# Nanobody variants against an IS110-like transposase domain

The target is an IS110-like transposase N-terminal domain-containing protein from ecological metagenomes, possibly one domain of it: MYYIGIDVSKKDLSVFDGKKDLKFINKEGLKSFKKYLKKKVNFSDLVITFEPTGVYSLYLKEFCAKNSIKAYIVNPKKSHNFTRALGKRSKTDKIDARILYQFHKLIDLKVSSSR

The starting binder is a 124-residue nanobody: QVQLVESGGGLVQAGGSLTLSCVASGRTSSIDVTGWFRQAPGKEREFVAAINLSSGSTNYADSVKGRFTISRDDAKNTVYLQMNSLKPEETAVYYCAAQQERRLGGGYDVDLYWGQGTQVTVSS

Structure prediction before any mutation:
Amino acid sequence: MYYIGIDVSKKDLSVFDGKKDLKFINKEGLKSFKKYLKKKVNFSDLVITFEPTGVYSLYLKEFCAKNSIKAYIVNPKKSHNFTRALGKRSKTDKIDARILYQFHKLIDLKVSSSR
Amino acid sequence: QVQLVESGGGLVQAGGSLTLSCVASGRTSSIDVTGWFRQAPGKEREFVAAINLSSGSTNYADSVKGRFTISRDDAKNTVYLQMNSLKPEETAVYYCAAQQERRLGGGYDVDLYWGQGTQVTVSS
């Protein structure tokens, strides 16, 4: 399995592919992103992990569905007292592409144990 | 609707051992994977270990293999991290993370819960 973490913003997809950090324009850059992926992997072996960012992540979600790429969607939930540190929580709590990539360690457990 | 509470952190000498606990409460059904991440000062949060609560299958970061053991007690909704032969560079806040399916059979769309973290300090 090949794993990619993507931090989705309004303007950009910030991609970590396990070795490189890459950036593509959200929506319009998906054609270029598809070309990049085709050089690397069969889409049936690909899992892309991202968090929902409202309307901005829908383009990526639809891209995955259209190309039969597995999308692993992670919805972070705030813990009790999470908001007590407002400033550092509002910005530093965003899961970046590298930590989203590391979730393959959890995904592998699910795929390996499927019955 | 899930709360995770870590415990067991503290100060330990290099080469020493600690056991961390993560207790889950609330709507804990459909939690399928629970694990540990850590964050050292000035570094990004990094994966340490995880366990599949159905199969018991485990995964470890390369840096901790052979020294750390993750386990569970399903009756107590608790996951443990046994940390042996601790090194000073393993000083960090250790966070429990639990992944819960958002819908029955929806294993690819998950809610991710974090605990508050527990400080581990390894003195040289």
């Amino acid at each position: 399995m090949y794993y990619i973490g993507i931090d989705v913003s309004k303007k950009d997809l910030s991609v970590f592919d396990g070795k490189k950090d890459l950036k593509f324009i959200n929506k319009e850059g998906l054609k270029s992103f598809k070309k990049y992926l085709k050089k690397k992997v069969n889409f049936s072996d690909l899992v892309i992990t991202f968090e929902p960012t409202g309307v901005y992540s829908l383009y990526l979600k639809e891209f995955c569905a259209k190309n039969s790429i597995k999308a692993y969607i992670v919805n972070p939930k705030k813990s009790h007292n999470f908001t007590r540190a407002l400033g550092k929580r509002s910005k530093t709590d965003k899961i970046d592409a590298r930590i989203l990539y590391q979730f393959h360690k959890l995904i592998d457990l699910k795929v390996s144990s499927s019955r | 609707q899930v709360q995770l509470v870590e415990s067991g952190g503290g100060l330990v000498q290099a080469g020493g051992s600690l056991t961390l606990s993560c207790v889950a409460s609330g709507r804990t059904s459909s939690i399928d994977v629970t694990g540990w991440f850590r964050q050292a000062p000035g570094k990004e949060r990094e994966f340490v270990a995880a366990i599949n609560l159905s199969s018991g299958s485990t995964n470890y970061a390369d840096s901790v293999k052979g020294r750390f053991t993750i386990s569970r007690d399903d009756a107590k909704n608790t996951v443990y991290l046994q940390m042996n032969s601790l090194k000073p560079e393993e000083t960090a806040v250790y966070y429990c993370a639990a992944q819960q399916e958002r819908r029955l059979g929806g294993g690819y769309d998950v809610d991710l819960y974090w605990g508050q973290g527990t400080q581990v300090t390894v003195s040289s």

Numbering is sequential along each chain and follows no antibody scheme. The site combines a target strand from Lys70 to Pro76, followed by Lys77; a helix bearing Ile99, Gln102, Phe103, Lys105 and Leu106; and a loop from Leu109 to Ser113. The binder's CDR3 pairs with the strand, its framework rests against the helix, and CDR1 and CDR2 reach the helix end and the loop.

All structures and outcomes here are computed, and none has been tested by experiment. Each variant is built on and compared with the reference, the best design so far. Replacements are always in the binder.

## Ala50Trp, Asn52Arg, Arg102Gly and Tyr113Asp

In CDR2, Ala50 grazes target Leu106 and Leu109, while Asn52 hydrogen-bonds to target Ser113 and the Leu109 backbone. In CDR3, Arg102 lies against target Asn75, near the like charge of Lys77, and Tyr113 rests on that lysine.

Predicted affinity is far lower, and no reliable pose emerges. Tryptophan may crowd the helix, but the four replacements cannot be separated.

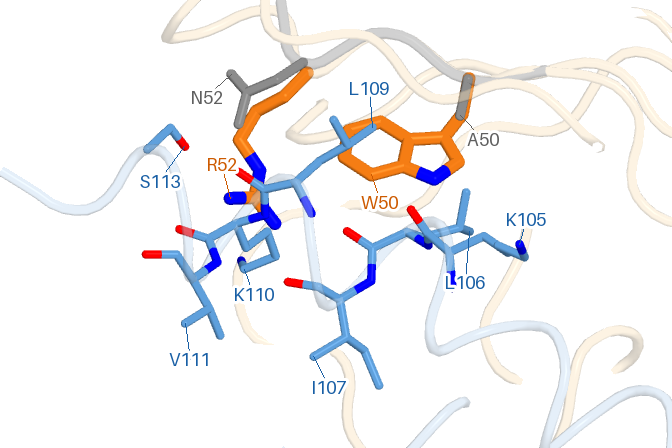
Asn52Arg and Ala50Trp are overlaid on the reference pose near Leu106, Leu109 and Ser113, with old side chains gray, new ones orange and target residues blue. Each close-up shows one of several predicted models, with close polar atoms joined by dashes; the text follows the consensus of the predictions, so the two can differ.

## Ser54Asn, Ser55Thr, Tyr108Arg and Asp111Leu

Binder Ser54 has no steady partner, and Ser55 only brushes target Ser113. Binder Tyr108 lies on target Lys70 and Tyr72 and pairs its backbone with Ile73, while binder Asp111 touches target Lys77.

The predicted effect is strongly negative, with no dependable placement. Adding a positive charge and removing a negative one may both be unfavorable beside lysines, though neither is isolated here.

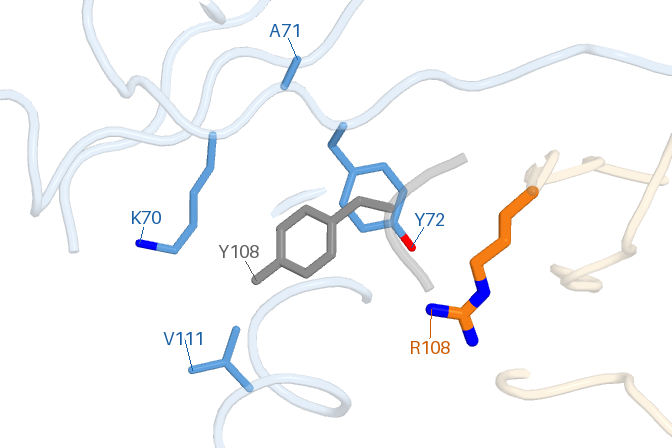
Tyr108Arg is laid onto the reference pose beside target Lys70 and Tyr72.

## Tyr113Phe

This replacement removes the hydroxyl from the CDR3 ring that rests on target Lys77.

Predicted affinity is lower. Phenylalanine still touches the lysine, while binder Asn59 loses its packing against target Lys105. The local contacts do not explain the decline.

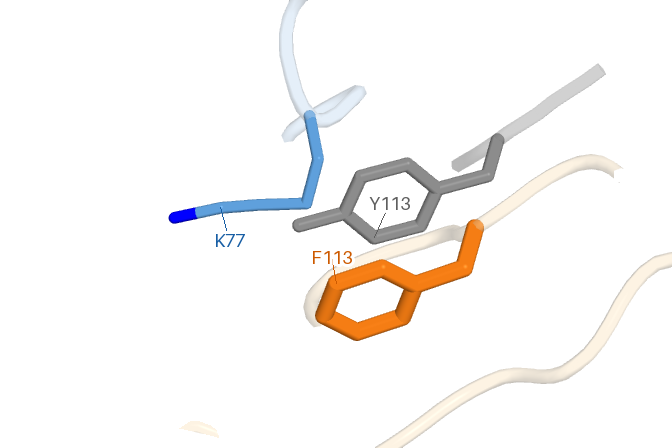
Tyr113Phe is shown with target Lys77.

## Val110Phe

Binder Val110 sits against target Tyr72 and Val74, and its backbone hydrogen-bonds to Ile73 and Asn75.

The result is a large drop in predicted affinity and no trustworthy pose. Valine favors strand geometry, and the pairing probably leaves too little room for a phenyl ring.

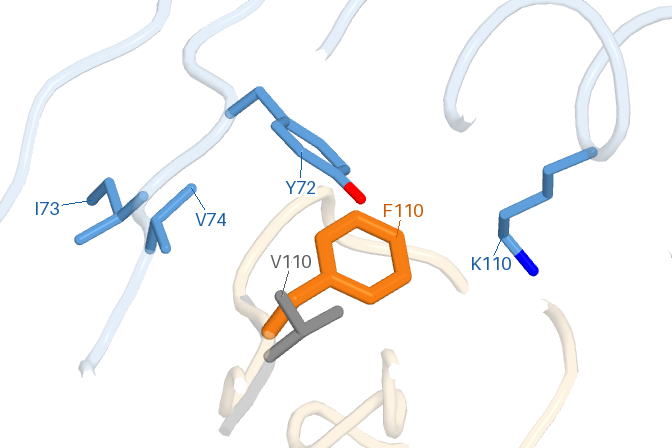
Val110Phe is shown beside target Tyr72, Ile73 and Val74.

## Asn52Thr, Glu101Trp, Leu112Phe and Tyr113Thr

Binder Asn52 bonds to the target loop, Glu101 forms a salt bridge with target Lys110, and Tyr113 leans on target Lys77. Binder Leu112 contacts target Val74 and Phe103, with backbone bonds to Asn75 and Lys77.

Together the replacements have a strongly negative predicted effect, and the pose is uncertain. The lost salt bridge or the extra bulk at binder position 112 could each contribute.

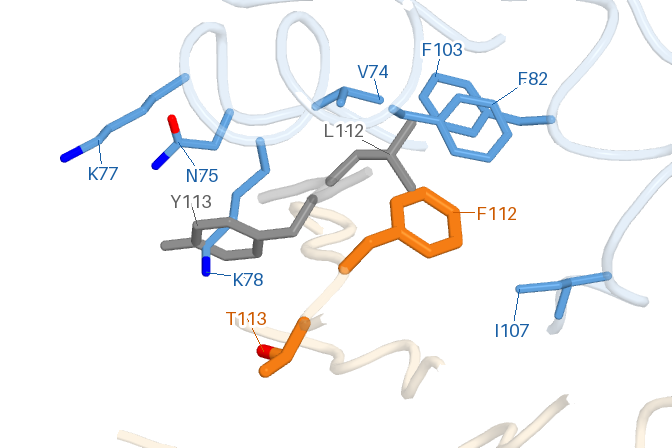
Leu112Phe and Tyr113Thr appear near target Val74, Lys77 and Phe103.

## Ser54Tyr

Ser54, in CDR2, makes no consistent contact with the target.

With tyrosine, predicted affinity is lower. The ring does reach target Ser114, but a small polar residue near the chain's end probably offers it little useful burial.

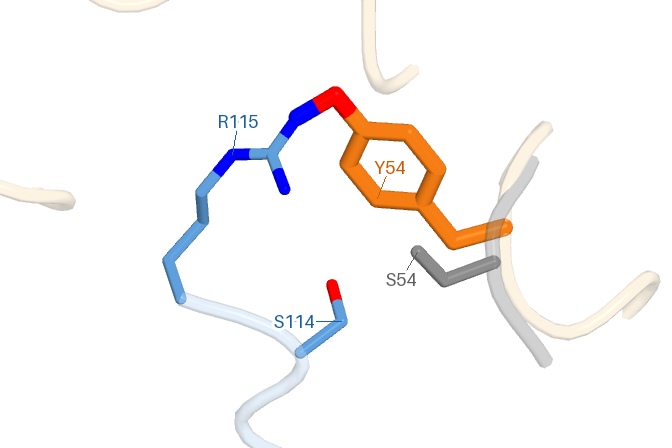
Ser54Tyr is shown with target Ser114 and Arg115.

## Asp111Gln

Binder Asp111 touches target Lys77 and lies between two binder residues that pair with the target backbone.

The predicted effect is negative and large, leaving no reliable pose. Both glutamine and the earlier leucine remove the negative charge, which suggests that it matters near the lysine, although no salt bridge is modelled.

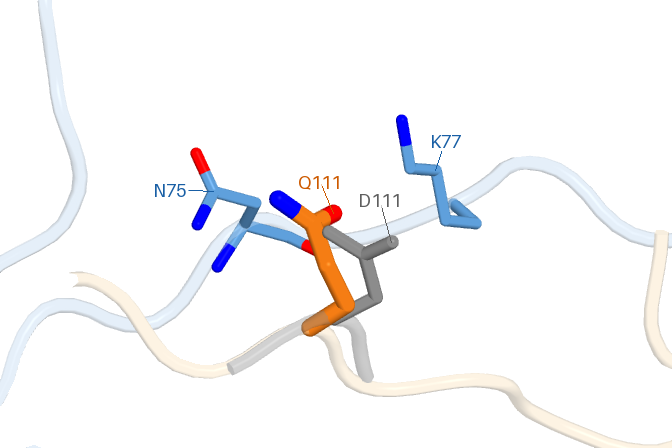
Asp111Gln is overlaid on the reference pose by target Asn75 and Lys77.

## Val33Met, Asn59Tyr, Arg102Gln and Leu112Trp

Binder Val33, in CDR1, touches target Leu106. Binder Asn59 bonds to the target Lys105 backbone and lies against Lys105 and Leu109. Binder Arg102 contacts target Asn75, and binder Leu112 meets target Val74 and Phe103.

Predicted affinity falls steeply, and the binder cannot be placed with confidence. Three side chains grow, so crowding is plausible, but its source is unresolved.

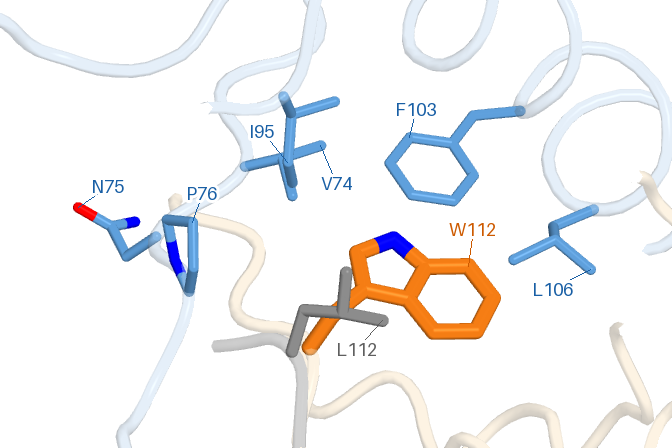
Leu112Trp is laid onto the reference pose among target Val74, Pro76 and Phe103.

## Gln99Phe

Gln99, at the start of CDR3, hydrogen-bonds to target Tyr72.

Predicted affinity is higher, and this variant becomes the reference. Phenylalanine gives up the bond and nestles against target Tyr72, Phe103 and Leu106, while framework Phe37 and Phe47 also gain contact with that leucine. A nonpolar ring probably suits this hydrophobic patch between strand and helix better than an amide does.

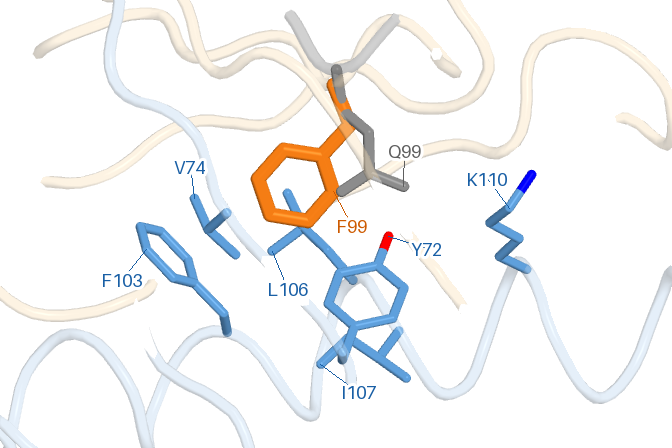
Gln99Phe is shown among target Tyr72, Phe103 and Leu106.

## Ala50Phe

In the reference, now carrying Phe99, binder Ala50 rests directly on target Leu106.

The predicted effect is strongly negative, and no convincing pose remains. Together with the earlier variant containing tryptophan here, this suggests that the space against the helix is too tight for a ring.

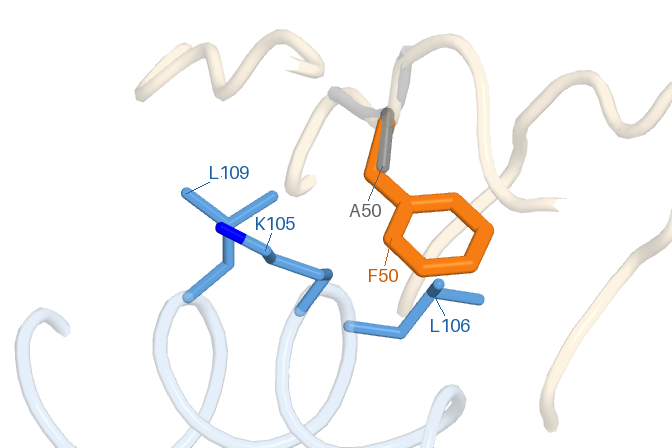
Ala50Phe is overlaid on the reference pose near target Lys105, Leu106 and Leu109.

## Tyr108Leu

Binder Tyr108 now contacts target Lys70, Tyr72 and Val111, and pairs its backbone with Ile73.

The predicted effect is positive, so Leu108 joins Phe99 in the reference. Leucine keeps these contacts except for Val111. Binder Phe99 gains target Val74, while binder Asn52 loses its bond to target Ser113. The smaller hydrophobic side chain may let CDR3 settle better against the strand.

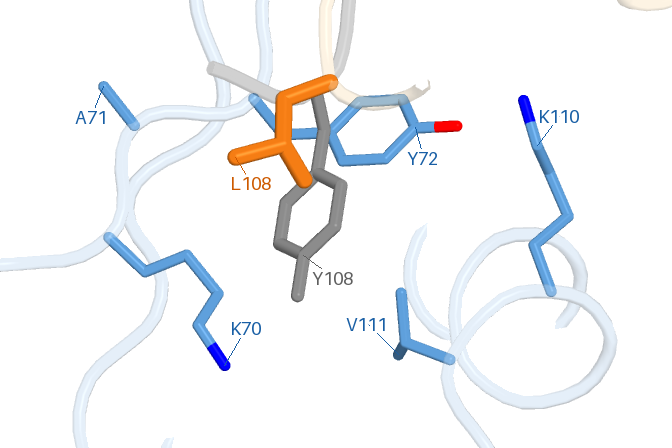
Tyr108Leu is shown beside target Lys70, Tyr72 and Val111.

## Asn59Val

Binder Asn59 hydrogen-bonds to the target Lys105 backbone and touches Leu109.

Predicted affinity is much lower. Valine makes no steady contact, and the pose shifts. Framework Phe37 and Phe47 lose target Leu106, and framework Arg45 loses its backbone bond to target Gln102. The asparagine's bond, which valine cannot supply, likely helps hold the binder against the helix.

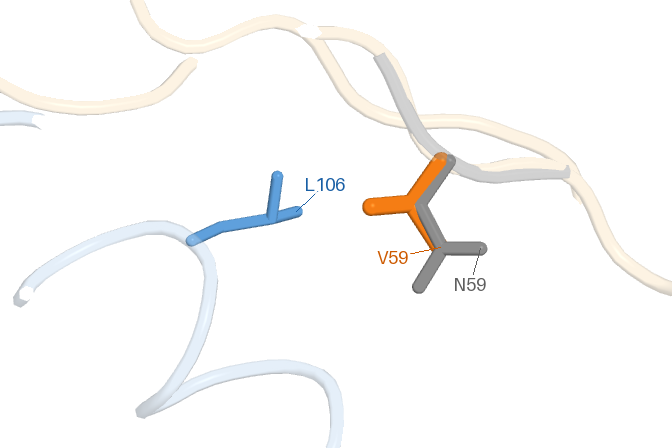
Asn59Val is shown near target Leu106, with the old binder laid onto the new pose.

## Asp109Phe

Binder Asp109 lies on target Ile73 and hydrogen-bonds to Asn75.

Here the predicted effect is heavily negative. The ring contacts target Lys61 and Ile73, and framework Arg45 gains target Ile99. However, target Asn75 loses the aspartate's bond, a backbone bond from binder Val110 and contact with binder Arg102, and binder Phe99 leaves target Val74. The bulky ring may disturb the seating of CDR3.

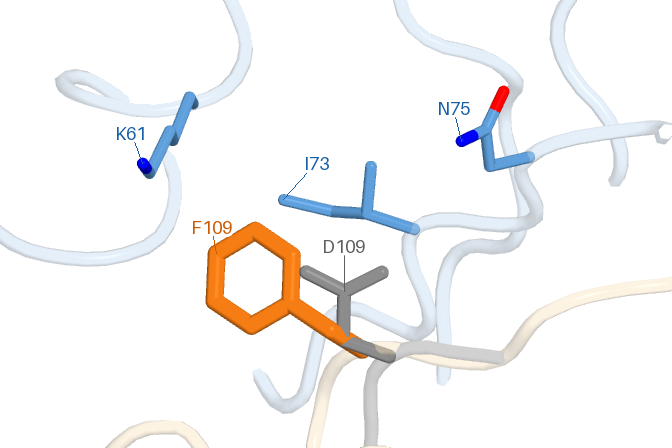
Asp109Phe appears with target Lys61, Ile73 and Asn75.

## Phe99Leu

Binder Phe99 touches target Val74, Phe103 and Leu106 in the reference.

Leucine gives lower predicted affinity. Of those contacts it keeps only Leu106, so hydrophobicity alone seems insufficient without the ring's reach.

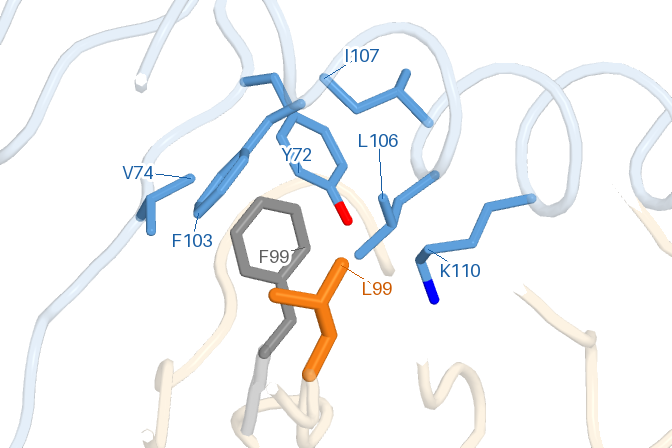
Phe99Leu is shown among target Val74, Phe103 and Leu106.

## Asp32Val, Thr58Ile, Gly107Leu and Leu108Met

Binder Asp32 forms a salt bridge with target Lys110, and Thr58 skims target Leu109. The backbone of binder Gly107 bonds to target Tyr72, while binder Leu108 lies on target Lys70 and Tyr72 and pairs with Ile73.

Predicted affinity is far lower, with no credible pose. Lost charge pairing or added bulk along the strand might be responsible, but no single replacement can be blamed.

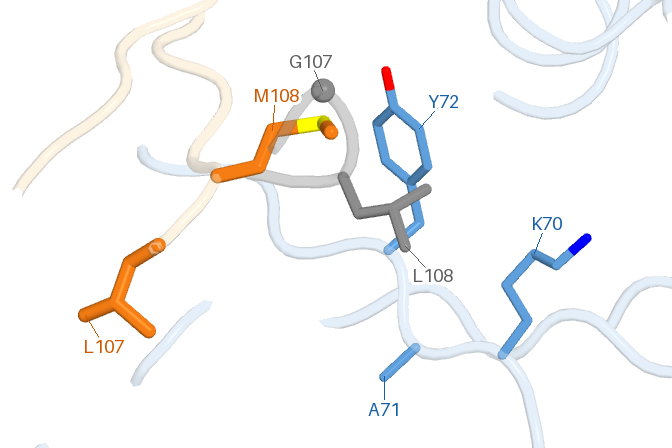
Leu108Met and Gly107Leu are overlaid on the reference pose beside target Lys70, Ala71 and Tyr72.

## Asn52Arg, Gly106Leu, Gly107Thr and Asp109Leu

Binder Asn52 bonds to the target Leu109 backbone. In CDR3, Gly106 has no steady contact, the Gly107 backbone bonds to target Tyr72, and Asp109 touches target Ile73 and bonds to Asn75.

Predicted affinity is higher, and all four replacements pass into the reference. In a shifted pose, binder Arg52 bonds to the backbone of target Ile107 and Leu109 and lies along Leu109 and Val111. Binder Ser55 gains a bond to the target Lys110 backbone and contact with Val111 and Ser112, while binder Asp32 loses its salt bridge.

Binder Leu106 rests on target Ser68 and Lys70 and pairs its backbone with Ala71. Binder Thr107 and Leu109 both touch target Ile73. Longer strand pairing and a closer hold on the loop may outweigh the lost polar contacts, but the credit belongs to the group. The result also shows that Arg52, present in the first variant, can be accommodated, and that the aspartate's bond to target Asn75 is dispensable in this setting.

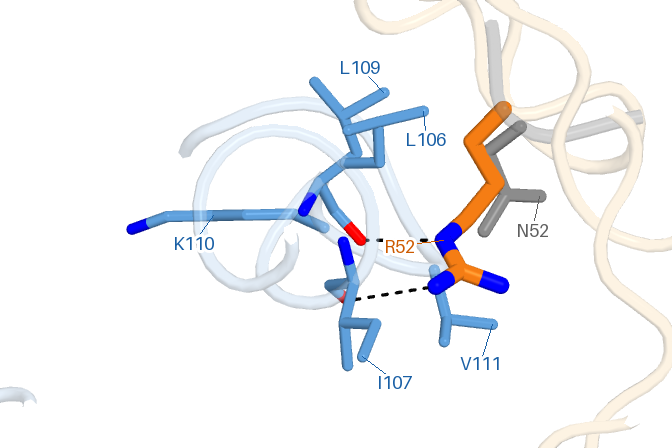
Asn52Arg is shown with target Ile107, Leu109 and Val111.

## Phe99Tyr

In the shifted reference, binder Phe99 sits against target Phe103, Leu106 and Ile107.

Adding a hydroxyl has a large negative predicted effect. Tyrosine bonds to the backbone of target Leu106 and Ile107 and still touches both, but it leaves Phe103, and binder Leu112 loses target Pro76. Satisfying the hydroxyl probably pulls the ring out of its preferred hydrophobic seat.

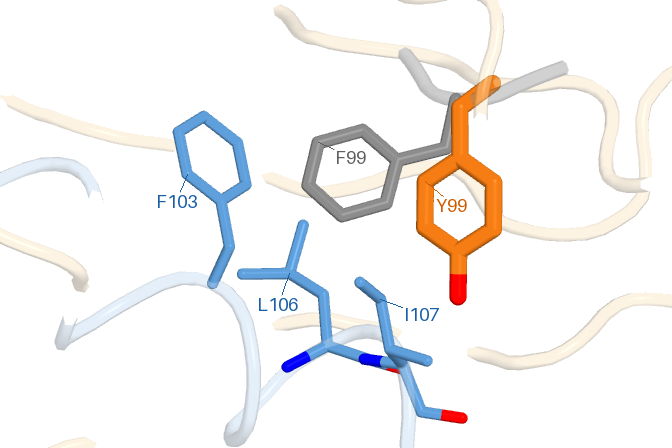
Phe99Tyr is shown with target Phe103, Leu106 and Ile107.

## Arg52Gln

Binder Arg52 bonds to the backbone of target Ile107 and Leu109 and packs along Leu109 and Val111.

Predicted affinity drops sharply. Glutamine touches target Leu109 and Lys110 but makes neither bond, and binder Ser55 loses its hold on the loop. The salt bridge from binder Asp32 to target Lys110 returns without compensating. Arginine's length and hydrogen-bond donors appear to matter in this pose.

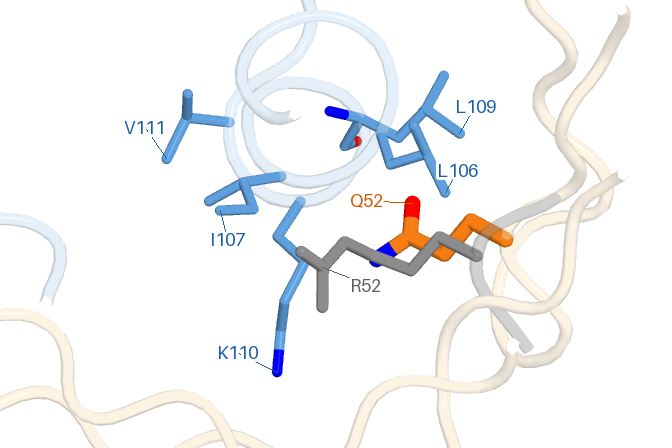
Arg52Gln appears beside target Ile107, Leu109, Lys110 and Val111.

## The final design and what the target favors

The best design carries Asn52Arg, Gln99Phe, Gly106Leu, Gly107Thr, Tyr108Leu and Asp109Leu. Its interface is confidently modelled, and its predicted affinity is far higher than the starting binder's.

Its sequence is: QVQLVESGGGLVQAGGSLTLSCVASGRTSSIDVTGWFRQAPGKEREFVAAIRLSSGSTNYADSVKGRFTISRDDAKNTVYLQMNSLKPEETAVYYCAAFQERRLGLTLLVDLYWGQGTQVTVSS

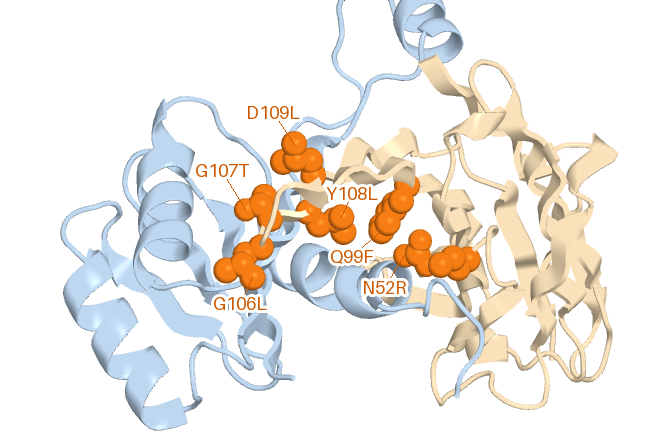
The final complex has the target in pale blue, the binder in pale orange and the side chains that differ from the start as orange spheres.

The predictions favor a CDR3 that pairs with the target backbone from Ala71 to Lys77 and presents moderately sized, mostly nonpolar side chains. Binder Leu108 and Val110 have support from single replacements. Leu106, Thr107 and Leu109 are supported only within their group, and Leu112 mainly by its contacts. Beside target Lys77, the predictions favor keeping binder Asp111 and Tyr113.

The hydrophobic patch around target Phe103 and Leu106 is best served by phenylalanine at binder position 99, flanked by framework Phe37 and Phe47 and a small Ala50. At the helix end and the following loop, the predictions favor hydrogen bonds to the target backbone from binder Asn59, Arg52 and Ser55.

They disfavor phenylalanine at binder positions 50, 109 and 110, tyrosine at 54, a smaller or more polar residue at 99, and replacements that give up the hydrogen bonds at 52 or 59.